# Nanobody substitutions against a Moraxella catarrhalis lipoyl-binding protein

The target was the lipoyl-binding domain-containing protein of Moraxella catarrhalis.

Target sequence: MAEIKAPVFPESVQDGTIVEWHVAEGEAVSRDQLLAEVETDKVVLEIVAPDDGVITSIVKNVDDTVLSAEVVAIFEAGASASAGEAPSKDGELSKDEADKGTTIDPASVAAPVQPITHF

Starting nanobody, numbered sequentially along the chain: QVQLQESGGGLVQAGGSLRLSCAASGRIFRFMTMGWYRQAPGKERELVATIDSDGDDDYADSVRGRFTIARDNAKNTVYLQMNSLNPEDTAVYYCNARLYYYVTDYVREYWGQGTQVTVSS

This is the structural model for those sequences.
Amino acid sequence: MAEIKAPVFPESVQDGTIVEWHVAEGEAVSRDQLLAEVETDKVVLEIVAPDDGVITSIVKNVDDTVLSAEVVAIFEAGASASAGEAPSKDGELSKDEADKGTTIDPASVAAPVQPITHF
Amino acid sequence: QVQLQESGGGLVQAGGSLRLSCAASGRIFRFMTMGWYRQAPGKERELVATIDSDGDDDYADSVRGRFTIARDNAKNTVYLQMNSLNPEDTAVYYCNARLYYYVTDYVREYWGQGTQVTVSS
Repeated sequence: MAEIKAPVFPESVQDGTIVEWHVAEGEAVSRDQLLAEVETDKVVLEIVAPDDGVITSIVKNVDDTVLSAEVVAIFEAGASASAGEAPSKDGELSKDEADKGTTIDPASVAAPVQPITHF
Repeated sequence: QVQLQESGGGLVQAGGSLRLSCAASGRIFRFMTMGWYRQAPGKERELVATIDSDGDDDYADSVRGRFTIARDNAKNTVYLQMNSLNPEDTAVYYCNARLYYYVTDYVREYWGQGTQVTVSS
């Protein structure tokens, strides 16, 4: 069991608020995968997975206040991120792309549809 | 998840004006750098204008002085006022949003579906 913590905040920022979780409890995650976003006074901070694993508990939910380096979730490190992980649907593609690089199917990933576009 | 929807495109005669709007969903609009890009048939998509989270705007040389970008954070909307239009401005115009994360150099980028602007001579 390992802790997922909010990042260290800039010196001018005292706290933040979770605005979105991109994964759910029980979901497998990959190292550096975006998990959540924290809104602060001036910037948005990302929370990423420190290693491959499975999210076992979300401690801070959407709209909860988060402090610098505070625990926000618990995960079981070392589990493979094997099922249903879809790349980000919005990738960094130019428009009409649909397409270059790892263009991702925007459909949510309830099933392991290739998020790569199927056009 | 941020979604962008453009409106305000259409047909306009040369010398005319048109105002595009882009409505964004989500709670983090005020942190985003918003932009307008355009793509004419057979050409690559090009940057038209940007406005960052502090309200600092910038423009492509081809539109500077004619186009104005503005944002309204209370309405989650960015606007492009296009004046003195000429036929070379004919293109599909796309709203773009970029979220720069603080801790890493990662950027998350979102695109609208585009709105057609046609300038007749």

All structures and binding outcomes described here were computed, and none was measured.

## The flanks of CDR3

The D105→G variant, in the binder's CDR3, was predicted to engage the target more strongly than the starting design did. The start had no reliable pose, whereas the variant settled into one, with G105 just grazing target E46 and P106. So little contact suggested that the benefit came from removing a side chain or freeing the backbone. This variant became the current lead.

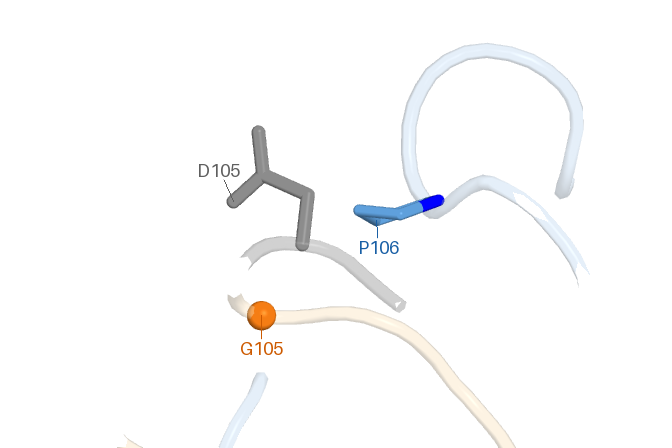
D105→G near target P106, with the old binder laid onto the new pose, the old side chain in gray, the new residue in orange and the target in blue. In every panel, a dashed line is a polar contact in that particular model; a bond that most other predictions lack is treated as absent in the text.

According to the prediction, L99→K, earlier in CDR3, left binding about the same. L99 had packed against target V44, while the lysine formed a salt bridge with target E37. The pose moved and binder F31 gained packing on target D41, so gains and losses may have cancelled. The lead was unchanged.

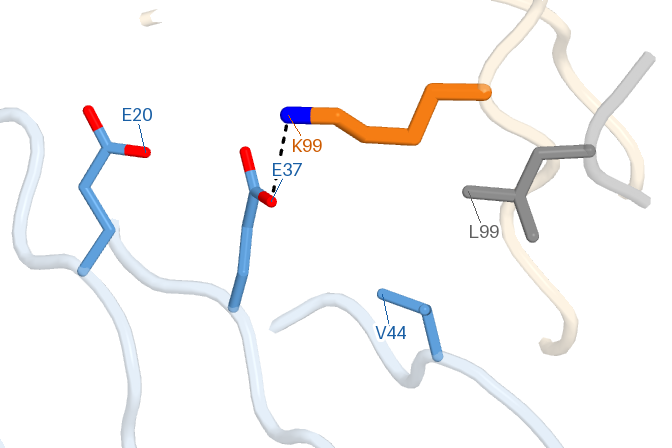
L99→K with target E20, E37 and V44.

If tested, G105→L should come out behind the current lead. Glycine's light touch on target E46 and P106 gave way to a model with no dependable pose. Like the original aspartate, leucine may have been too bulky or too restrictive for this part of the loop.

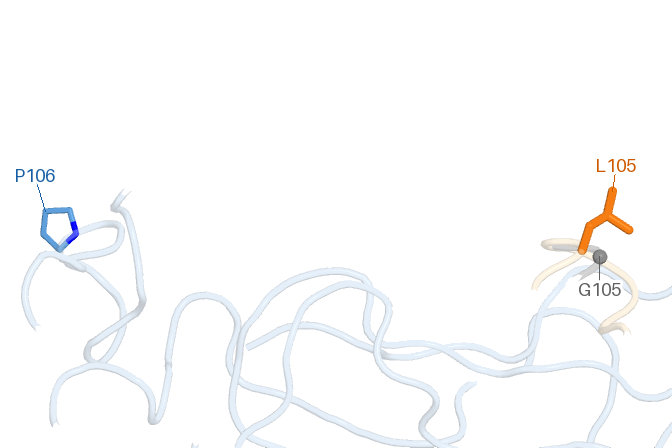
G105→L beside target P106.

The R98→M variant, at the base of CDR3, was predicted to engage the target about as strongly as the current lead did. The arginine had only brushed target V109, and methionine made no lasting contact. Although the pose shifted and binder I28 lost its packing on target V19, the arginine itself seemed dispensable. The substitution was not kept.

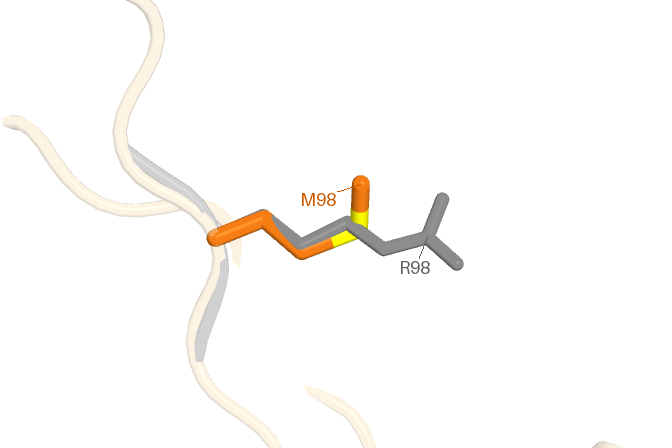
R98→M, with the old binder laid onto the new pose and no target residue close enough to draw.

## The middle of CDR3 and position 105

According to the prediction, Y101→E bound far worse than the current lead. This CDR3 tyrosine had packed against target L34, E37, V44 and E46 and hydrogen-bonded to E37. With glutamate, no reliable pose remained. The substitution removed a broad ring and probably brought a negative charge close to the target's own glutamates.

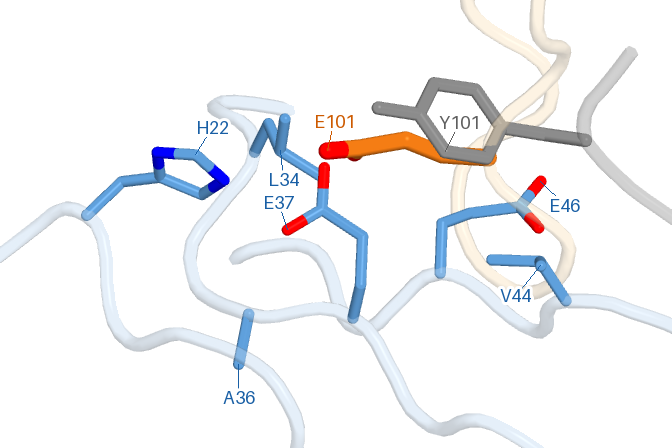
Y101→E laid onto the earlier pose, with target H22, L34, A36, E37, V44 and E46.

V103→R, further along CDR3, would be expected to fall behind the current lead in a test. The valine had packed on target P7 and E46, with its backbone hydrogen-bonded to E46. Arginine might have paired with that glutamate, but the model found no convincing pose. A long, charged side chain apparently suited this spot poorly.

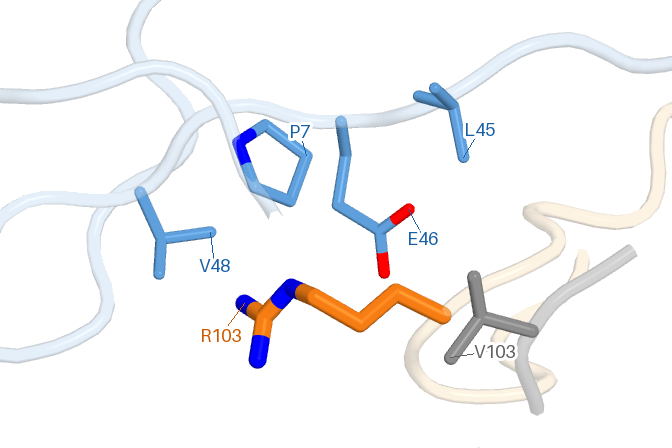
V103→R with target P7, L45, E46 and V48.

The Y101→I variant was predicted to engage the target far less strongly than the current lead did, and it had no trustworthy pose. Isoleucine preserved hydrophobic character, but offered neither a flat ring to span target L34 and V44 nor a hydroxyl for target E37. Charge repulsion therefore could not be the whole explanation at this position.

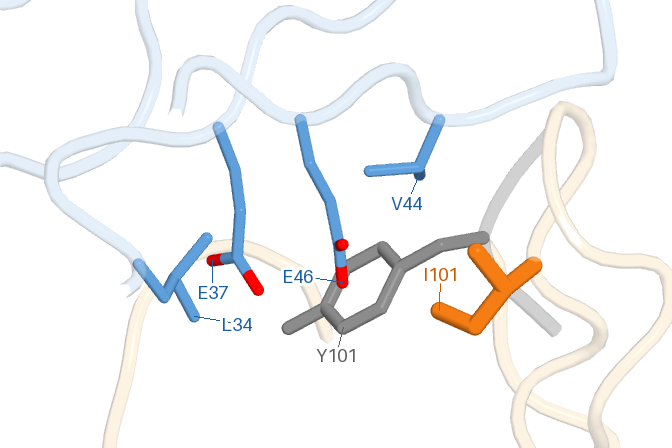
Y101→I with target L34, E37, V44 and E46.

According to the prediction, V103→L bound about as well as the current lead. In a shifted pose, leucine kept the packing on target P7 and E46 and the backbone hydrogen bond to E46, and also reached target L45. The site seemed to accept a somewhat larger aliphatic side chain without rewarding it, and valine stayed.

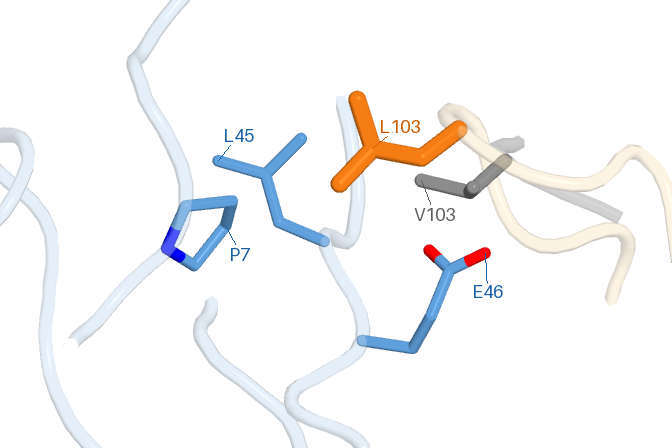
V103→L with target P7, L45 and E46.

If tested, Y101→K should finish far behind the current lead. Lysine could in principle have complemented target E37 and E46, yet it too left the binder without a settled pose. Acidic, aliphatic and basic replacements had all fared badly, which pointed to tyrosine's combination of ring packing and hydrogen bonding.

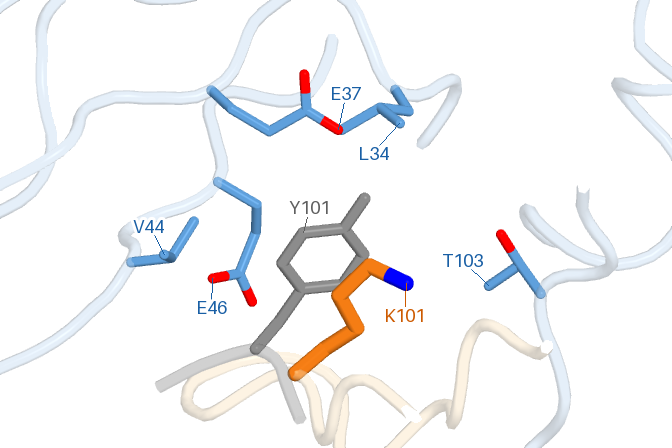
Y101→K laid onto the earlier pose, with target L34, E37, V44, E46 and T103.

The G105→A variant was predicted to engage the target less strongly than the current lead did. Adding only a methyl group beside target E46 and P106 was enough to leave the pose uncertain. Since aspartate and leucine had done the same, the loop probably needed either a backbone conformation that favors glycine or the room that glycine leaves.

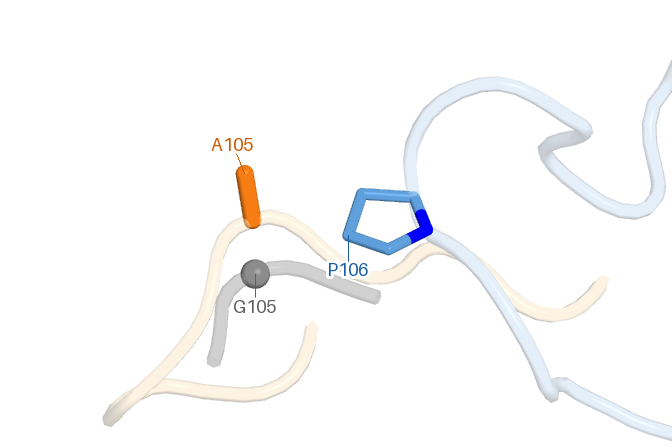
G105→A beside target P106.

## CDR1 alongside CDR3

According to the prediction, I28→L, in the binder's CDR1, bound far better than the current lead. Isoleucine had packed on target V19 and V44, and leucine kept those contacts while adding packing on target E39. The two residues are isomers, so the gain probably came from shape: branching further from the backbone may have fitted this surface better. The variant, carrying G105 and L28, became the current lead.

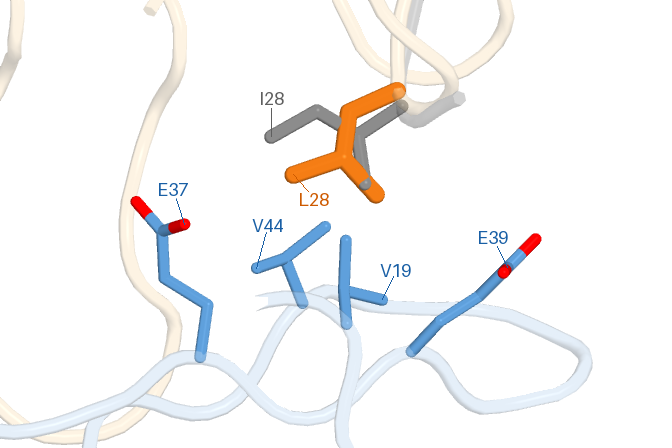
I28→L with target V19, E37, E39 and V44.

Y102→D, in CDR3, would be expected to come out far behind the current lead. The tyrosine had packed on target P10, V43 and L45, and its backbone had hydrogen-bonded to that of target V44. Aspartate retained the hydrogen bond and the contacts with V43 and L45, but lost P10 as the pose moved. Backbone pairing apparently could not make up for placing a small, charged group on a hydrophobic patch.

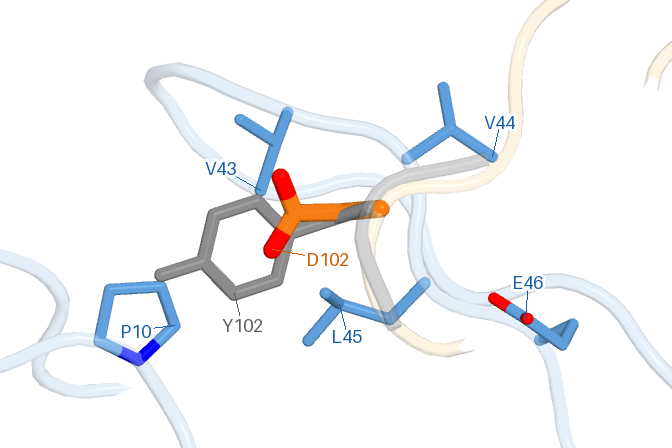
Y102→D with target P10, V43, V44, L45 and E46.

The R98→A variant was predicted to engage the target about as strongly as the current lead did. Neither arginine nor alanine held a stable target contact in this background, although the pose shifted. As with methionine, this CDR3 side chain seemed to matter little, and R98 remained.

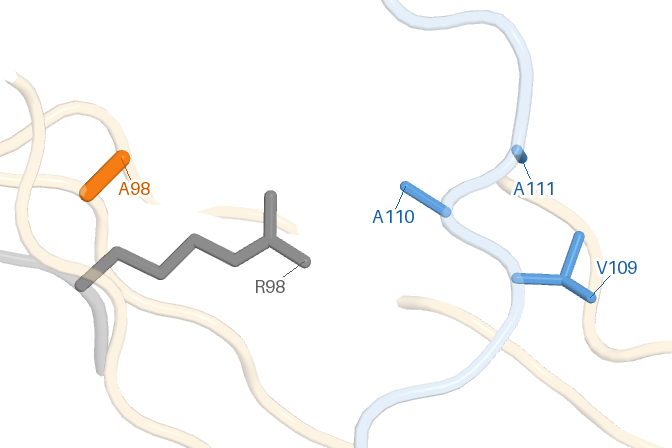
R98→A near target V109, A110 and A111.

According to the prediction, R27→L bound worse than the current lead. This CDR1 arginine had packed on target V19 and formed a salt bridge with target D63. Leucine kept neither interaction, and in the altered pose binder Y106 lost its packing on target T103. Arginine's reach and charge both appeared useful here.

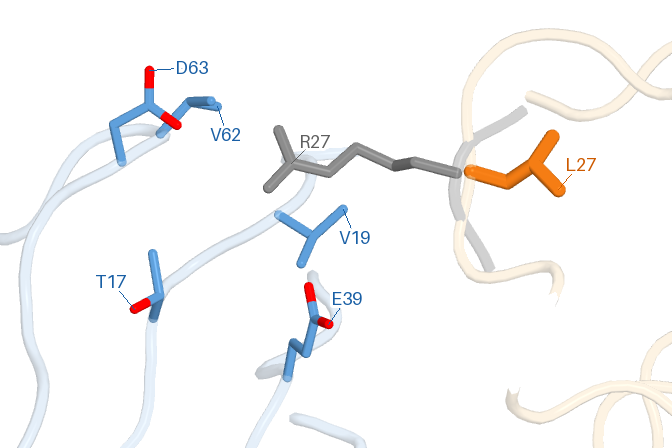
R27→L with target T17, V19, E39, V62 and D63.

If tested, V103→K should trail the current lead. Lysine lost the valine's packing and backbone hydrogen bond and found no stable replacement. As the pose shifted, binder T104 also lost its backbone hydrogen bond to target E46, and binder Y106 left target T103. Together with the arginine result, this suggested that position 103 needed nonpolar packing more than a charge complementary to E46.

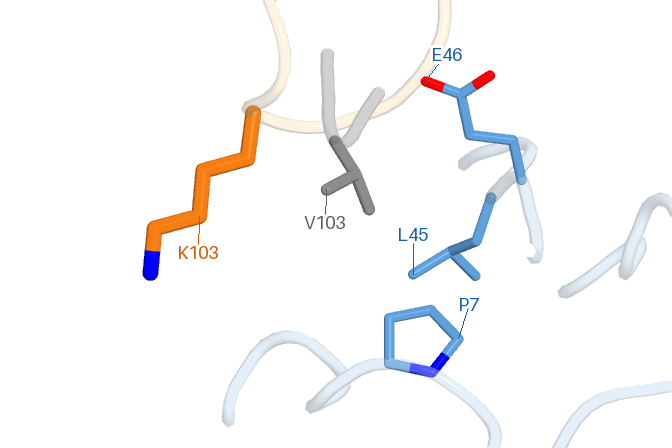
V103→K with target P7, L45 and E46.

## CDR3 and CDR1 around the target's acidic residues

The Y100→E variant, in CDR3, was predicted to engage the target more strongly than the current lead did. Tyrosine had only grazed target V44 and V109, and glutamate grazed V44 alone. The pose moved, with binder T104 losing its packing on target E46 and binder Y106 its packing on target T103. These contacts did not explain the improvement. The variant became the current lead, carrying L28, E100 and G105.

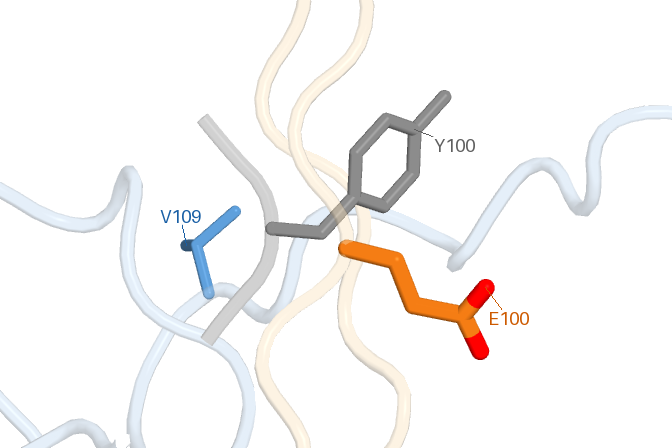
Y100→E near target V109.

According to the prediction, L99→K in this background bound worse than the current lead. Lysine again traded packing on target V44 for a salt bridge with target E37, but this time the pose shift cost binder R108 its own salt bridge to E37. The lysine may simply have displaced an existing partner while giving up a hydrophobic contact. A substitution that had been neutral earlier thus depended on its surroundings.

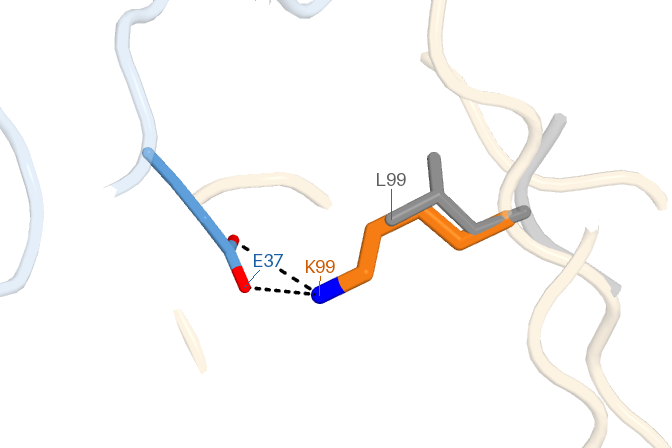
L99→K near target E37, with the old binder laid onto the new pose.

V103→P would be expected to come out behind the current lead. Proline lost the valine's contacts with target P7 and E46, and the pose changed. Binder T104 lost its backbone hydrogen bond to E46, while binder R108 exchanged its salt bridge with target E37 for packing on target L34. Although nonpolar, proline lacks an amide hydrogen and constrains the backbone, which probably disturbed the pairing along this stretch.

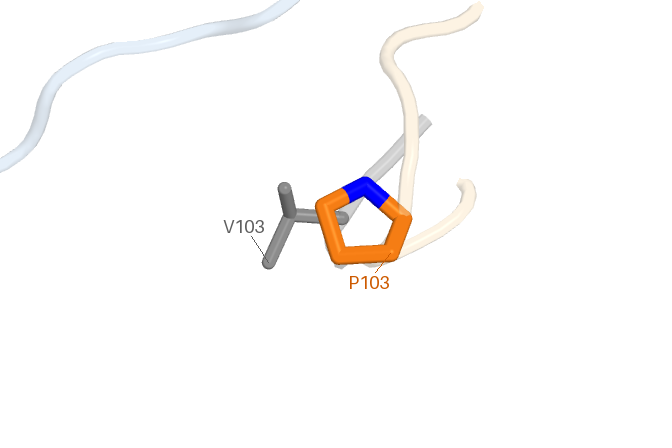
V103→P, with the old binder laid onto the new pose and no target residue close enough to draw.

The R30→Q variant, in CDR1, was predicted to engage the target less strongly than the current lead did. Arginine had formed a salt bridge with target E39 and hydrogen-bonded to the backbone of target T40 and D41. In a shifted pose, glutamine managed only a hydrogen bond to E39. The shorter, neutral side chain apparently could not serve both the glutamate and the adjoining loop, so R30 stayed.

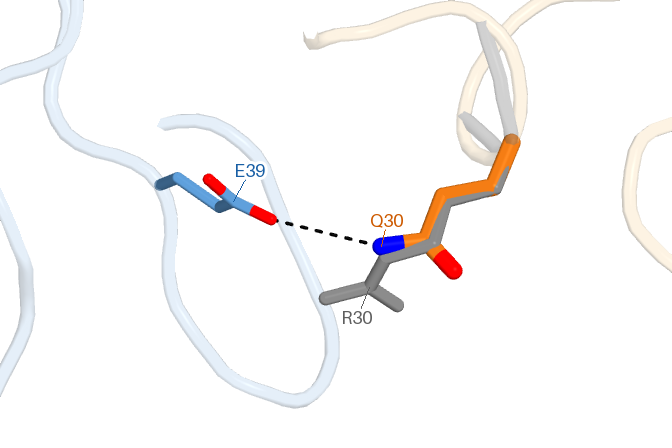
R30→Q near target E39, with the old binder laid onto the new pose.

## The whole interface

The best design combined I28→L, Y100→E and D105→G. It was predicted to bind far better than the start, although its modelled interface was only moderately confident.

Final nanobody: QVQLQESGGGLVQAGGSLRLSCAASGRLFRFMTMGWYRQAPGKERELVATIDSDGDDDYADSVRGRFTIARDNAKNTVYLQMNSLNPEDTAVYYCNARLEYYVTGYVREYWGQGTQVTVSS

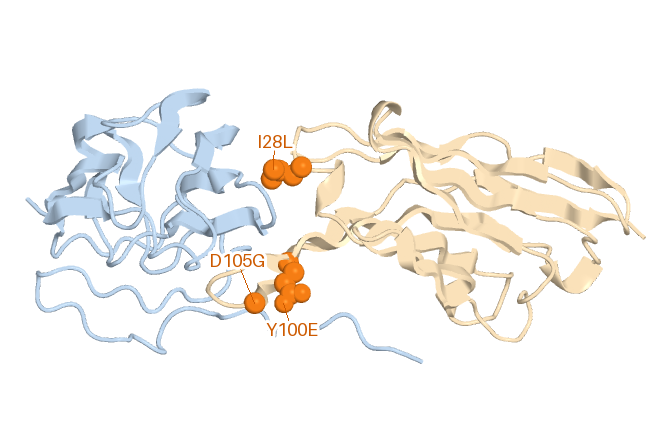
The final complex, with the target in pale blue, the binder in pale orange and the side chains that differ from the start as orange spheres.

The predictions favored a binder that laid CDR3 along the target strand from V43 to E46, with backbone hydrogen bonds from binder positions 102 to 104. Tyrosines suited both 101, over target L34, E37 and V44, and 102, over target P10, V43 and L45. Position 103 favored valine or leucine against target P7, and 105 favored glycine. Leucine at 99 packed on target V44, and glutamate at 100 helped for unclear reasons, while 98 was tolerant.

In CDR1, the predictions favored leucine at 28, over target V19 and V44, flanked by arginines at 27 and 30 for target D63 and E39. Binder F31 packed on target E39 and K42 to V44, binder R108 paired with target E37, and framework Q1 hydrogen-bonded to target E20, but these were never varied.

The changes to avoid, according to the predictions, were replacing either central tyrosine, removing the CDR1 arginines, adding a side chain at 105, and putting proline or a basic residue at 103. Despite the target's acidic surface, added positive charge never improved predicted binding, so the favored design kept its existing salt bridges around a closely fitted aromatic and aliphatic center.